# Sequence changes in a nanobody modelled against an ArnR1-like protein

The target was an ArnR1-like winged helix-turn-helix domain-containing protein from the TACK group.

Target sequence: MVDAMERRTRYDIYSDILETILRKGVSGITRISYGANLPVDRAKRAVAFLAERCLVKEEEYGGTRGYRLTARGGEFLQALKTVKKYLDSGLEE

Starting nanobody, numbered sequentially along the chain: DVQLQASGGGSVQAGGSLRLSCVASQNVRKFHFMGWYRQVPGSQRERVALIIIDIGLYAGSVEGRFTISRDNAKNSIYLQMNNLKPEDSAVYYCRALSDDDYWGQGTQVTVSS

Modelled complex:
Amino acid sequence: MVDAMERRTRYDIYSDILETILRKGVSGITRISYGANLPVDRAKRAVAFLAERCLVKEEEYGGTRGYRLTARGGEFLQALKTVKKYLDSGLEE
Amino acid sequence: DVQLQASGGGSVQAGGSLRLSCVASQNVRKFHFMGWYRQVPGSQRERVALIIIDIGLYAGSVEGRFTISRDNAKNSIYLQMNNLKPEDSAVYYCRALSDDDYWGQGTQVTVSS
Repeated sequence: MVDAMERRTRYDIYSDILETILRKGVSGITRISYGANLPVDRAKRAVAFLAERCLVKEEEYGGTRGYRLTARGGEFLQALKTVKKYLDSGLEE
Repeated sequence: DVQLQASGGGSVQAGGSLRLSCVASQNVRKFHFMGWYRQVPGSQRERVALIIIDIGLYAGSVEGRFTISRDNAKNSIYLQMNNLKPEDSAVYYCRALSDDDYWGQGTQVTVSS
């Protein structure tokens, strides 16, 4: 159902954001918005959720503001990838 | 084998609160995730809340109203359900996933207007 209409679950959205930061390094909202295919205001809200839980951290580098993955964020991303595989394959075996 | 015992359901007026409990027969830290699902007759079970590590993730329809938590000492997870609405009425099931996929027997939640 989620895949048929290009609607993503929150787990997909958070995974895409964290993956964007992992791949590209410290990332600002514009890069996150593009990399996770989210409108800027949605990206801001999702990043705020992740930052509040210490999964990403605001960091300034060379005059640029962005977010980096924390160690806890890396662990959460790996857990999401594992869980997402099972959730997408159905609820039963 | 793992057994999950869900409890805490009941009847409540709209705007009220309930707290669901799910006790596992084994250490809850062994699971990749635990969570709560709900089902209305004639529909598929829908995901309500998950706890991964110690992070709660929620369906949009319950965000801000429901809170999932875990108590490792009691081998339990909980779902605090606030500001309940008639559309929250369903049988609520807890789930735990490790190498195998485990489900509790469910607990009925009924919210009247």

All structures and outcomes were computed rather than measured, so every statement about binding is a prediction from a modelled interface.

## Isoleucine 55 to leucine

Binder Ile55, in CDR2, rested against target Arg53, Leu55 and Phe76. The leucine mutant ranked worse than the starting design, which remained the parent sequence, and could not be docked with confidence. Both residues are equally large and hydrophobic, so branch position probably mattered.

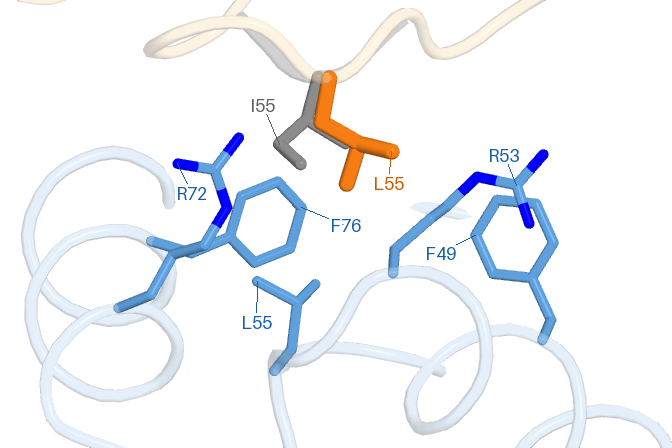
Isoleucine 55 (gray) to leucine (orange), with target residues (blue) including Arg53, Leu55 and Phe76. In every panel, a dashed line is a polar contact in that particular model; the description keeps to bonds found in a majority of the models.

## Isoleucine 52 to valine and isoleucine 55 to tyrosine

Binder Ile52, also in CDR2, grazed target Phe76, Ala79, Leu80 and Val83, while Ile55 occupied its site by target Phe76. This mutant scored far below the parent sequence and had no reliable binding mode. A bulky tyrosine may have crowded the site, although neither change was isolated.

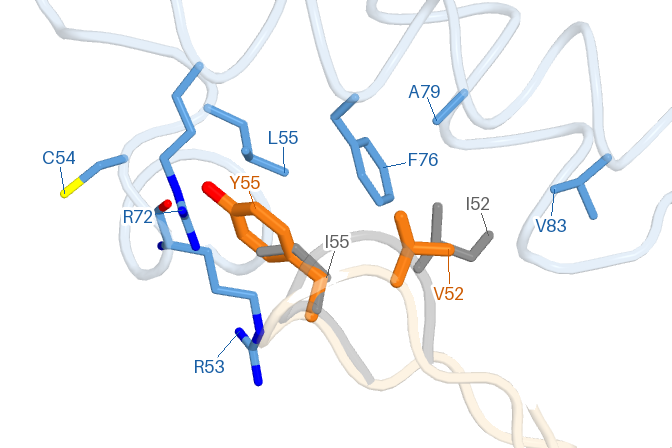
Isoleucine 52 to valine and isoleucine 55 to tyrosine, overlaid on the parent pose near target Leu55, Phe76 and Val83.

## Isoleucine 53 to glycine and aspartate 101 to serine

Binder Ile53 (CDR2) lay against target Glu75 and Phe76, whereas Asp101 (CDR3) had no lasting contact. The pair was far inferior by the score, and its placement was uncertain. Glycine was the likelier cause, since it removes a packing side chain and loosens the backbone.

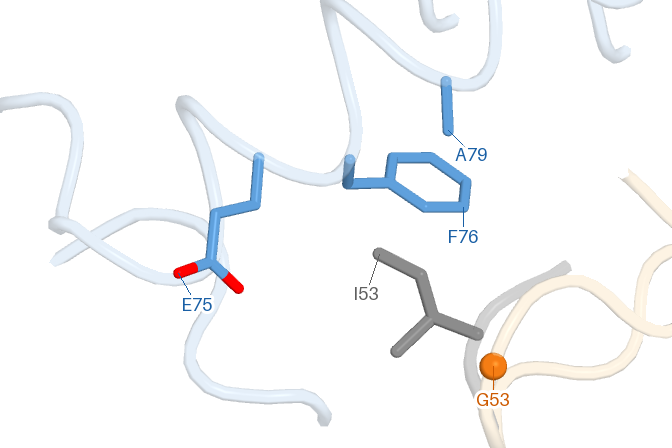
Isoleucine 53 to glycine, overlaid on the parent pose beside target Glu75, Phe76 and Ala79.

## Phenylalanine 33 to leucine and aspartate 101 to leucine

In CDR1, binder Phe33 covered target Val83 and Leu87; binder Asp101 was unengaged. The mutant ranked about level with the parent sequence and was not kept. Leu33 retained only target Val83, while Leu101 reached target Leu91, so one hydrophobic contact may have offset the loss of another.

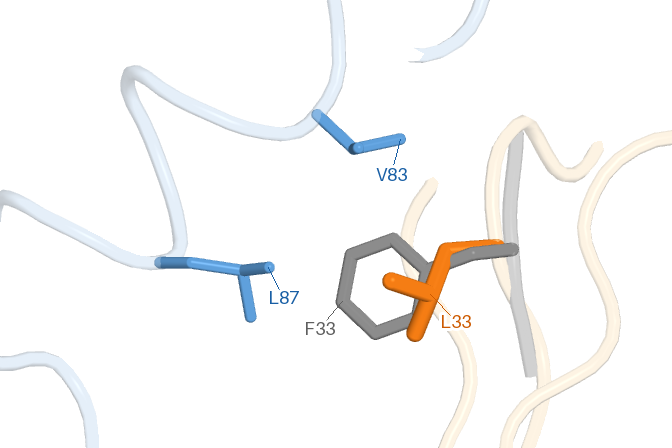
Phenylalanine 33 to leucine, with target Val83 and Leu87.

## Isoleucine 55 to valine and aspartate 101 to serine

These changes replaced binder Ile55, which touched target Arg53, Leu55 and Phe76, and the idle Asp101. The score was essentially unchanged, and the parent sequence stayed. Val55 met target Phe49, Leu55 and Phe76, while Ser101 found no partner. Valine shares isoleucine's branch at the beta carbon, which may explain why it was tolerated where leucine was not.

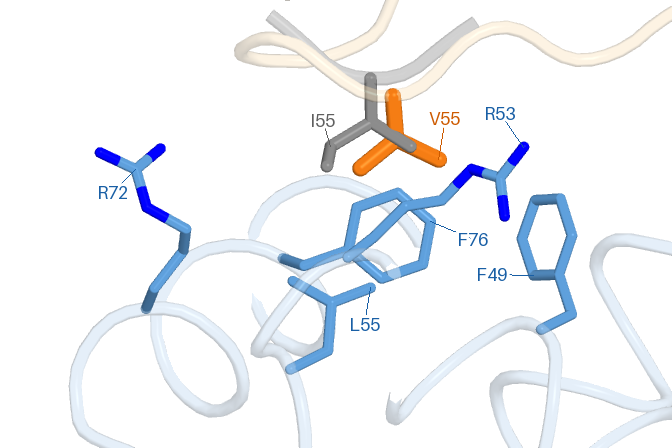
Isoleucine 55 to valine, with target Phe49, Leu55 and Phe76.

## Aspartate 100 to arginine and aspartate 101 to tyrosine

Neither of these binder CDR3 aspartates held a steady contact with the target. The mutant scored above the parent sequence and replaced it. Tyr101 lay against target Leu91 and Glu92, while Arg100 remained free. Binder Ile52 gained target Ala79, and binder Phe33 lost target Leu87. Added packing, or less negative charge near the target's acidic tail, could have helped.

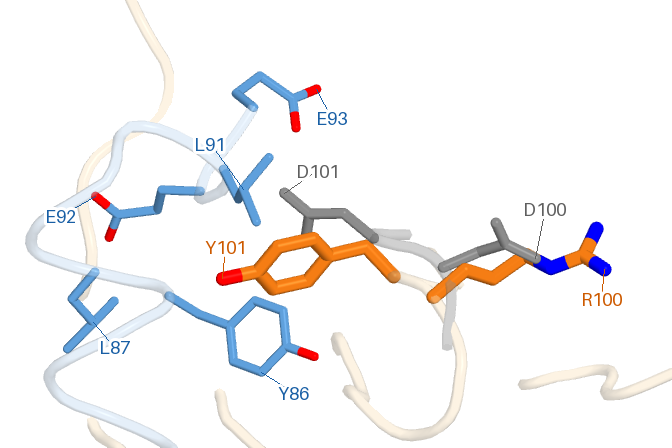
Aspartate 100 to arginine and aspartate 101 to tyrosine, near target Leu91, Glu92 and Glu93.

## Isoleucine 53 to leucine

Binder Ile53 contacted target Glu75 and Phe76. With leucine there, the ranking hardly moved, and the change was dropped. Leu53 kept both contacts and added target Ala79 and a backbone hydrogen bond to target Arg72. These gains were perhaps cancelled as binder Ile52 lost Ala79 and binder Asp54 lost its salt bridge to Arg72.

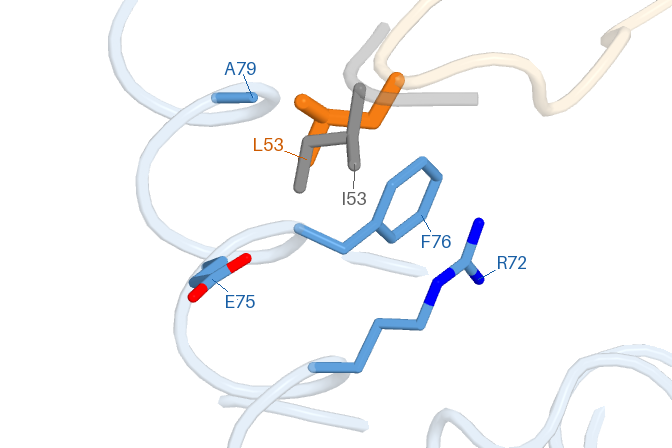
Isoleucine 53 to leucine, with target Arg72, Glu75, Phe76 and Ala79.

## Histidine 32 to glycine

Binder His32, in CDR1, leaned on target Thr82. The glycine mutant ranked worse than the parent sequence. Gly32 made no stable contact, and although binder Leu57 picked up target Phe76 and binder Tyr101 picked up target Tyr86, these apparently did not make up for the missing side chain.

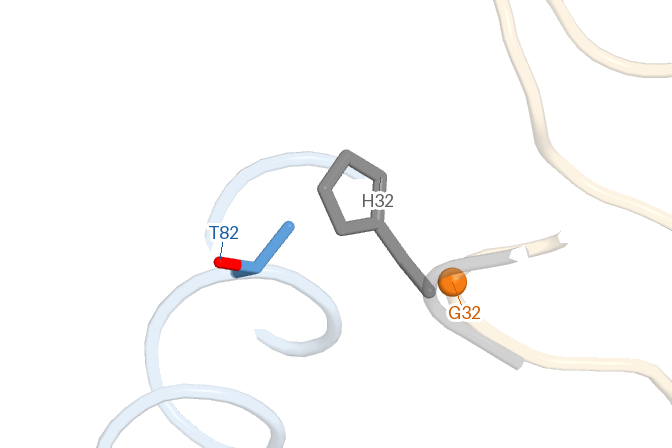
Histidine 32 to glycine, beside target Thr82.

## Glycine 56 to isoleucine and tyrosine 101 to serine

Binder Gly56 (CDR2) brushed target Phe49, and binder Tyr101 lay on target Leu91 and Glu92. Together the changes scored far below the parent sequence, leaving no dependable complex. Serine had been tolerated at position 101 before, which suggested that position 56 lacked room for isoleucine or needed glycine's flexibility.

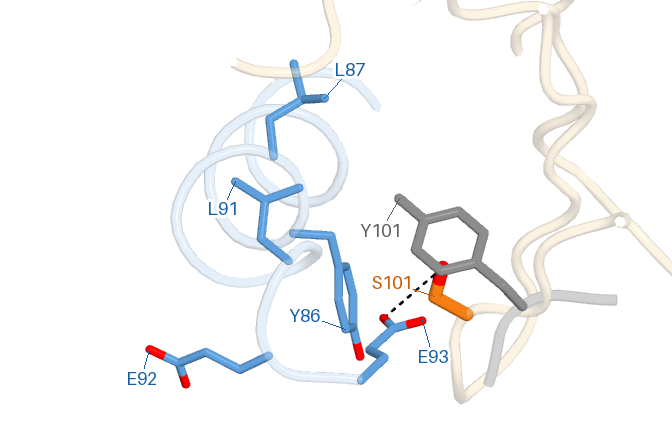
Tyrosine 101 to serine, near target Tyr86, Leu91 and Glu92.

## Isoleucine 55 to leucine, with Arg100 and Tyr101 present

In the current parent sequence, binder Ile55 touched target Phe49, Arg53 and Phe76. Leucine proved far inferior by the score, again without a trustworthy pose. The repeat supported a requirement for shape as well as hydrophobicity.

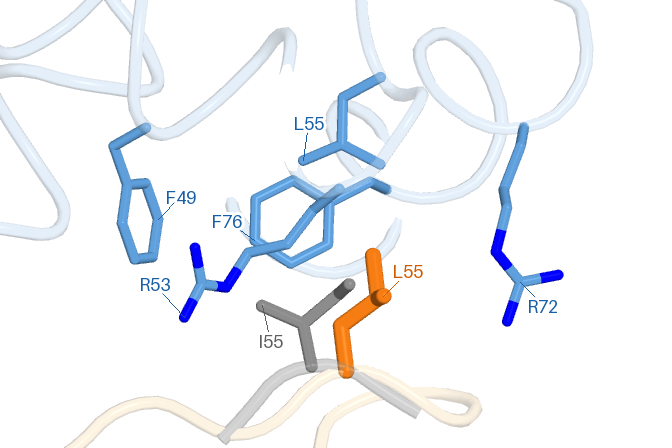
Isoleucine 55 to leucine, with target Phe49, Arg53 and Phe76.

## Aspartate 54 to glycine and tyrosine 58 to arginine

Within CDR2, binder Asp54 formed a salt bridge with target Arg72, and binder Tyr58 lightly touched target Arg10. The mutant ranked far worse and was not confidently placed. Removing an acid and adding a base probably suited this arginine-bearing surface poorly, but the two effects could not be separated.

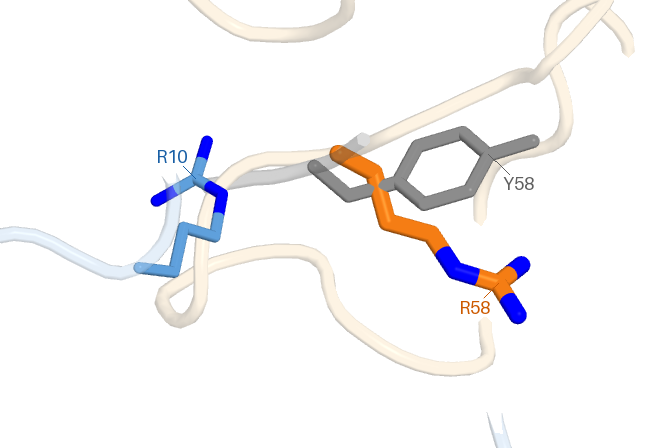
Tyrosine 58 to arginine, overlaid on the parent pose beside target Arg10.

## Isoleucine 53 to leucine and tyrosine 101 to aspartate

Binder Ile53 sat on target Glu75 and Phe76, and binder Tyr101 on target Leu91 and Glu92. The mutant scored on a par with the parent sequence, which was retained. Leu53 again hydrogen-bonded through the backbone to target Arg72, with the same losses at binder Ile52 and Asp54, and binder Phe33 regained target Leu87. Asp101 touched nothing consistently, implying that the tyrosine's packing was dispensable.

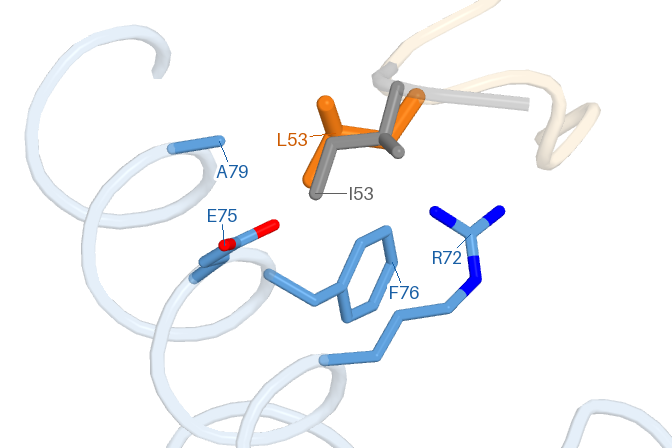
Isoleucine 53 to leucine, with target Arg72, Glu75 and Phe76.

## Isoleucine 53 to methionine

This single change again replaced the binder side chain facing target Glu75 and Phe76. Methionine was superior by the score, and the mutant became the parent sequence. Met53 kept both contacts and made the backbone hydrogen bond to target Arg72, while binder Ile52 lost target Ala79 and binder Asp54 lost its salt bridge. Leucine had done much the same, so the contacts did not explain the gain; a flexible, unbranched chain may simply have fitted better.

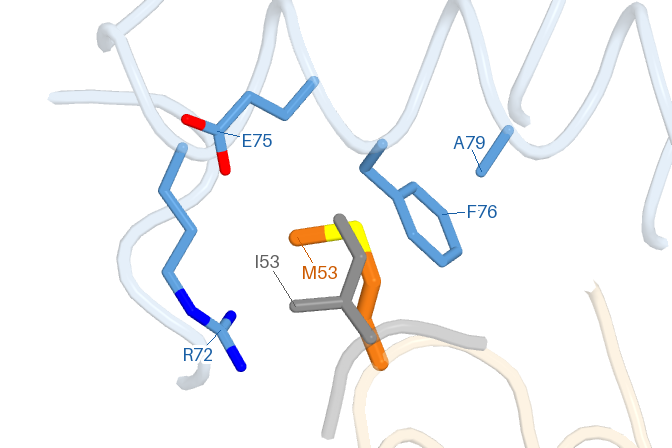
Isoleucine 53 to methionine, with target Arg72, Glu75 and Phe76.

## Isoleucine 52 to valine and methionine 53 to lysine

Binder Ile52 contacted target Phe76 and Val83, and binder Met53 engaged target Arg72, Glu75 and Phe76. The mutant scored below the parent sequence. Val52 kept its partners and added target Ala79, but Lys53 touched only Ala79. A charged side chain was plausibly a poor match for Phe76, though valine may also have contributed.

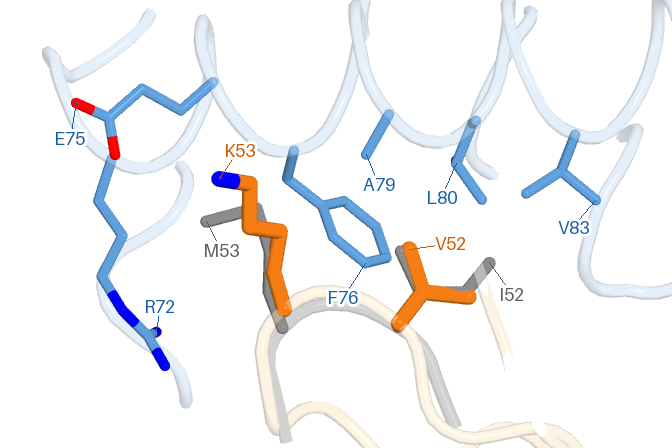
Isoleucine 52 to valine and methionine 53 to lysine, near target Phe76, Ala79 and Val83.

## Leucine 57 to asparagine and tyrosine 101 to methionine

Binder Leu57 (CDR2) nestled against target Tyr11, Tyr14 and Phe49. Binder Tyr101 touched target Tyr86 and Leu91 and hydrogen-bonded to the backbone of Tyr86 and Leu87. The mutant ranked better and was carried forward. Asn57 retained only target Tyr11, and Met101 merely skimmed Tyr86 and Leu91. However, binder Ile52 gained packing and a backbone hydrogen bond with Tyr11, and binder Met53 packed against target Arg72, suggesting that CDR2 had settled more closely.

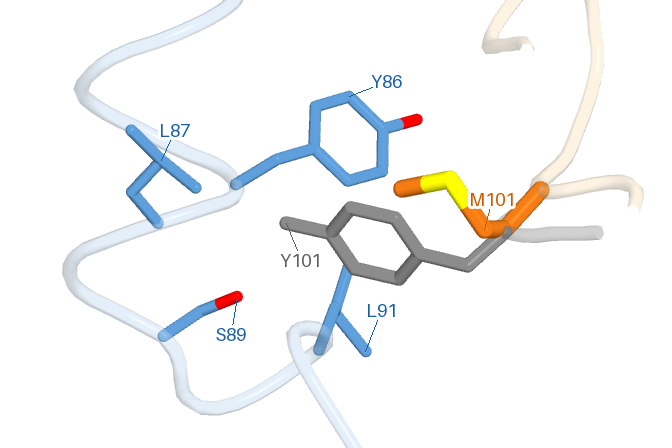
Tyrosine 101 to methionine, near target Tyr86, Leu87 and Leu91.

## Methionine 53 to histidine and isoleucine 55 to methionine

Binder Met53 lay along target Arg72, Glu75 and Phe76. Binder Ile55 contacted target Phe49, Arg53, Leu55 and Phe76, with a backbone hydrogen bond to target Tyr11. The mutant fell far below the parent sequence in score, and no convincing pose emerged. Either a polar ring at position 53 or the loss of beta branching at 55 could have been responsible.

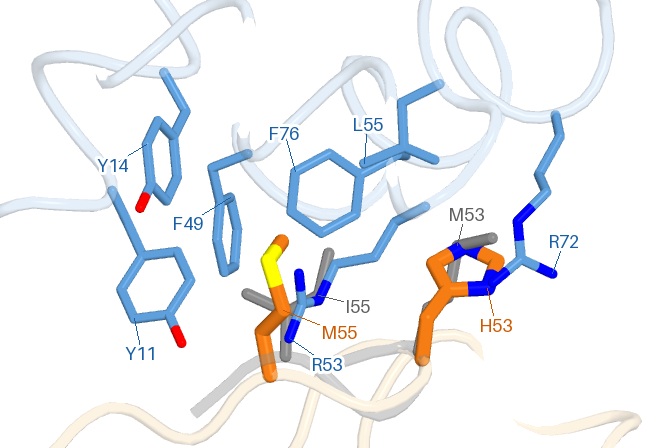
Methionine 53 to histidine and isoleucine 55 to methionine, near target Phe49, Arg72 and Phe76.

## Histidine 32 to isoleucine and alanine 59 to tyrosine

Binder His32 touched target Thr82, while Ala59 (CDR2) had no regular partner. Superior by the score, this mutant became the parent sequence. Ile32 spanned target Ala79 and Thr82, and Tyr59 made glancing contact with target Thr9, Tyr11 and Leu87. Broader nonpolar coverage may have outweighed the loss of binder Leu50's packing on Tyr11 and binder Met53's hydrogen bond to target Arg72.

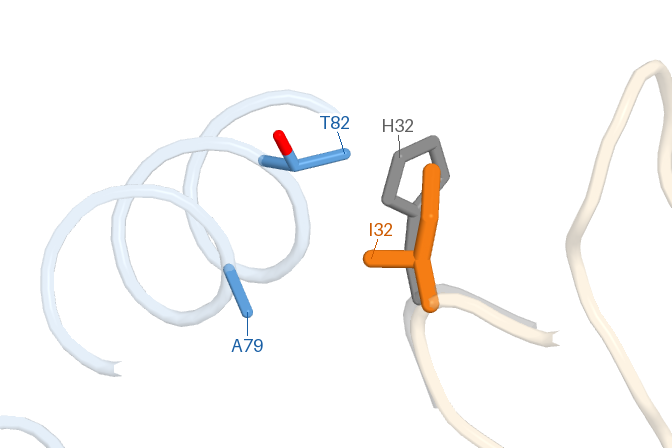
Histidine 32 to isoleucine, with target Ala79 and Thr82.

## Glycine 56 to lysine and arginine 95 to valine

Binder Gly56 lay just within reach of target Tyr11. Binder Arg95 (CDR3) held target Glu92 through packing, a salt bridge and a hydrogen bond to its backbone. The mutant ranked far worse, with its position on the target unresolved. Losing the charge pair or crowding position 56 could each account for this.

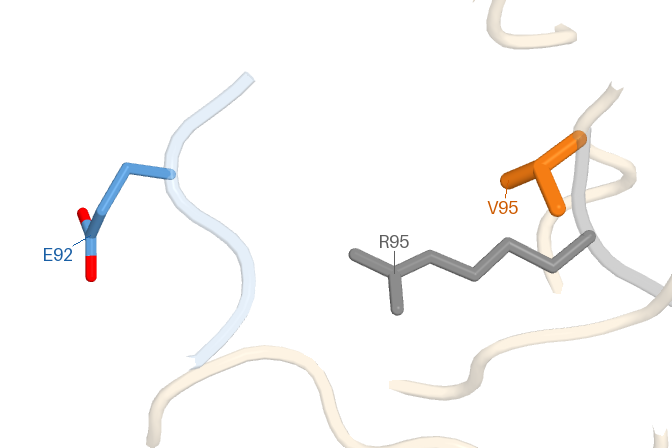
Arginine 95 to valine, beside target Glu92.

## Leucine 50 to glycine and methionine 101 to serine

Binder Leu50 (CDR2) made a backbone hydrogen bond to target Tyr11, and binder Met101 rested on target Tyr86. The mutant scored above the parent sequence and was adopted. Gly50 only grazed Tyr11, while Ser101 formed a backbone hydrogen bond to Tyr86. Binder Ile32 gained target Val83, binder Phe33 regained target Leu87, and binder Met53 recovered its bond to target Arg72, although binder Ile52 lost target Ala79. The smaller residues may have allowed closer seating.

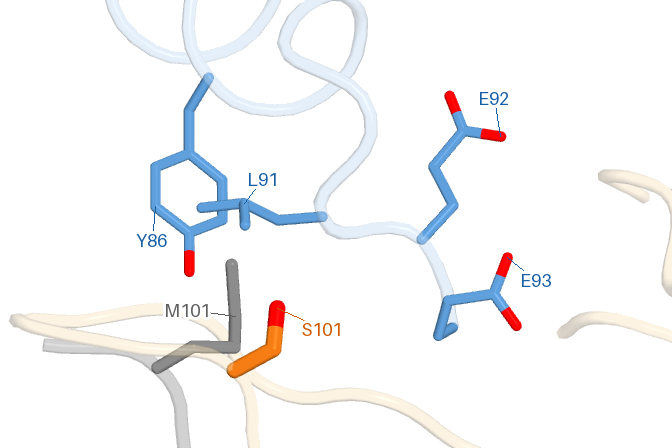
Methionine 101 to serine, near target Tyr86 and Leu91.

## Final design and preferences of the target

This last mutant was the best overall, ranking far better than the start with a confidently predicted interface. It carried Ile32, Gly50, Met53, Asn57, Tyr59, Arg100 and Ser101.

Final sequence: DVQLQASGGGSVQAGGSLRLSCVASQNVRKFIFMGWYRQVPGSQRERVAGIIMDIGNYYGSVEGRFTISRDNAKNSIYLQMNNLKPEDSAVYYCRALSDRSYWGQGTQVTVSS

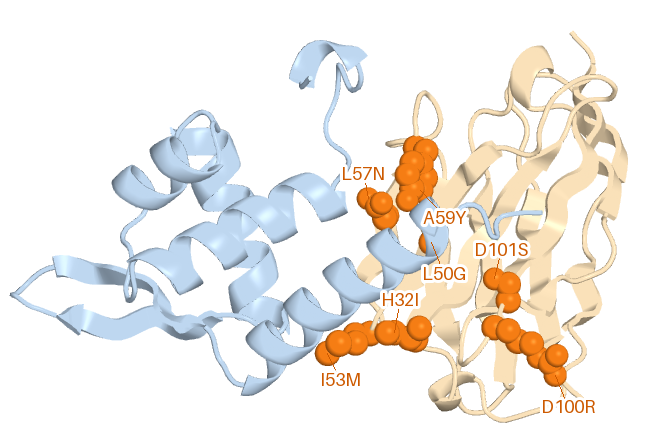
The final complex, with the target in pale blue, the binder in pale orange and side chains differing from the start as orange spheres.

The predictions favored hydrophobic coverage of the target helix running through Phe76, Ala79, Val83 and Leu87, supplied by binder Ile32, Phe33, Ile52 and Met53. Binder position 55 suited a beta-branched aliphatic residue against target Tyr14, Phe49, Leu55 and Phe76. Around this core, binder Ile52 and Ile55 made backbone hydrogen bonds to target Tyr11, and the polar Asn57 bonded to target Thr9 and the backbone of Arg10 and Tyr11. Binder framework residues Arg47 and Glu63 paired with target Asp88 and Arg10, respectively, while binder position 101 accepted varied side chains.

The predictions disfavored leucine at binder position 55 and glycine at 32. On the weaker evidence of paired changes, they also argued against tyrosine or methionine at 55, glycine, lysine or histidine at 53, bulky replacements for Gly56, loss of Arg95, and added positive charge facing target Arg10.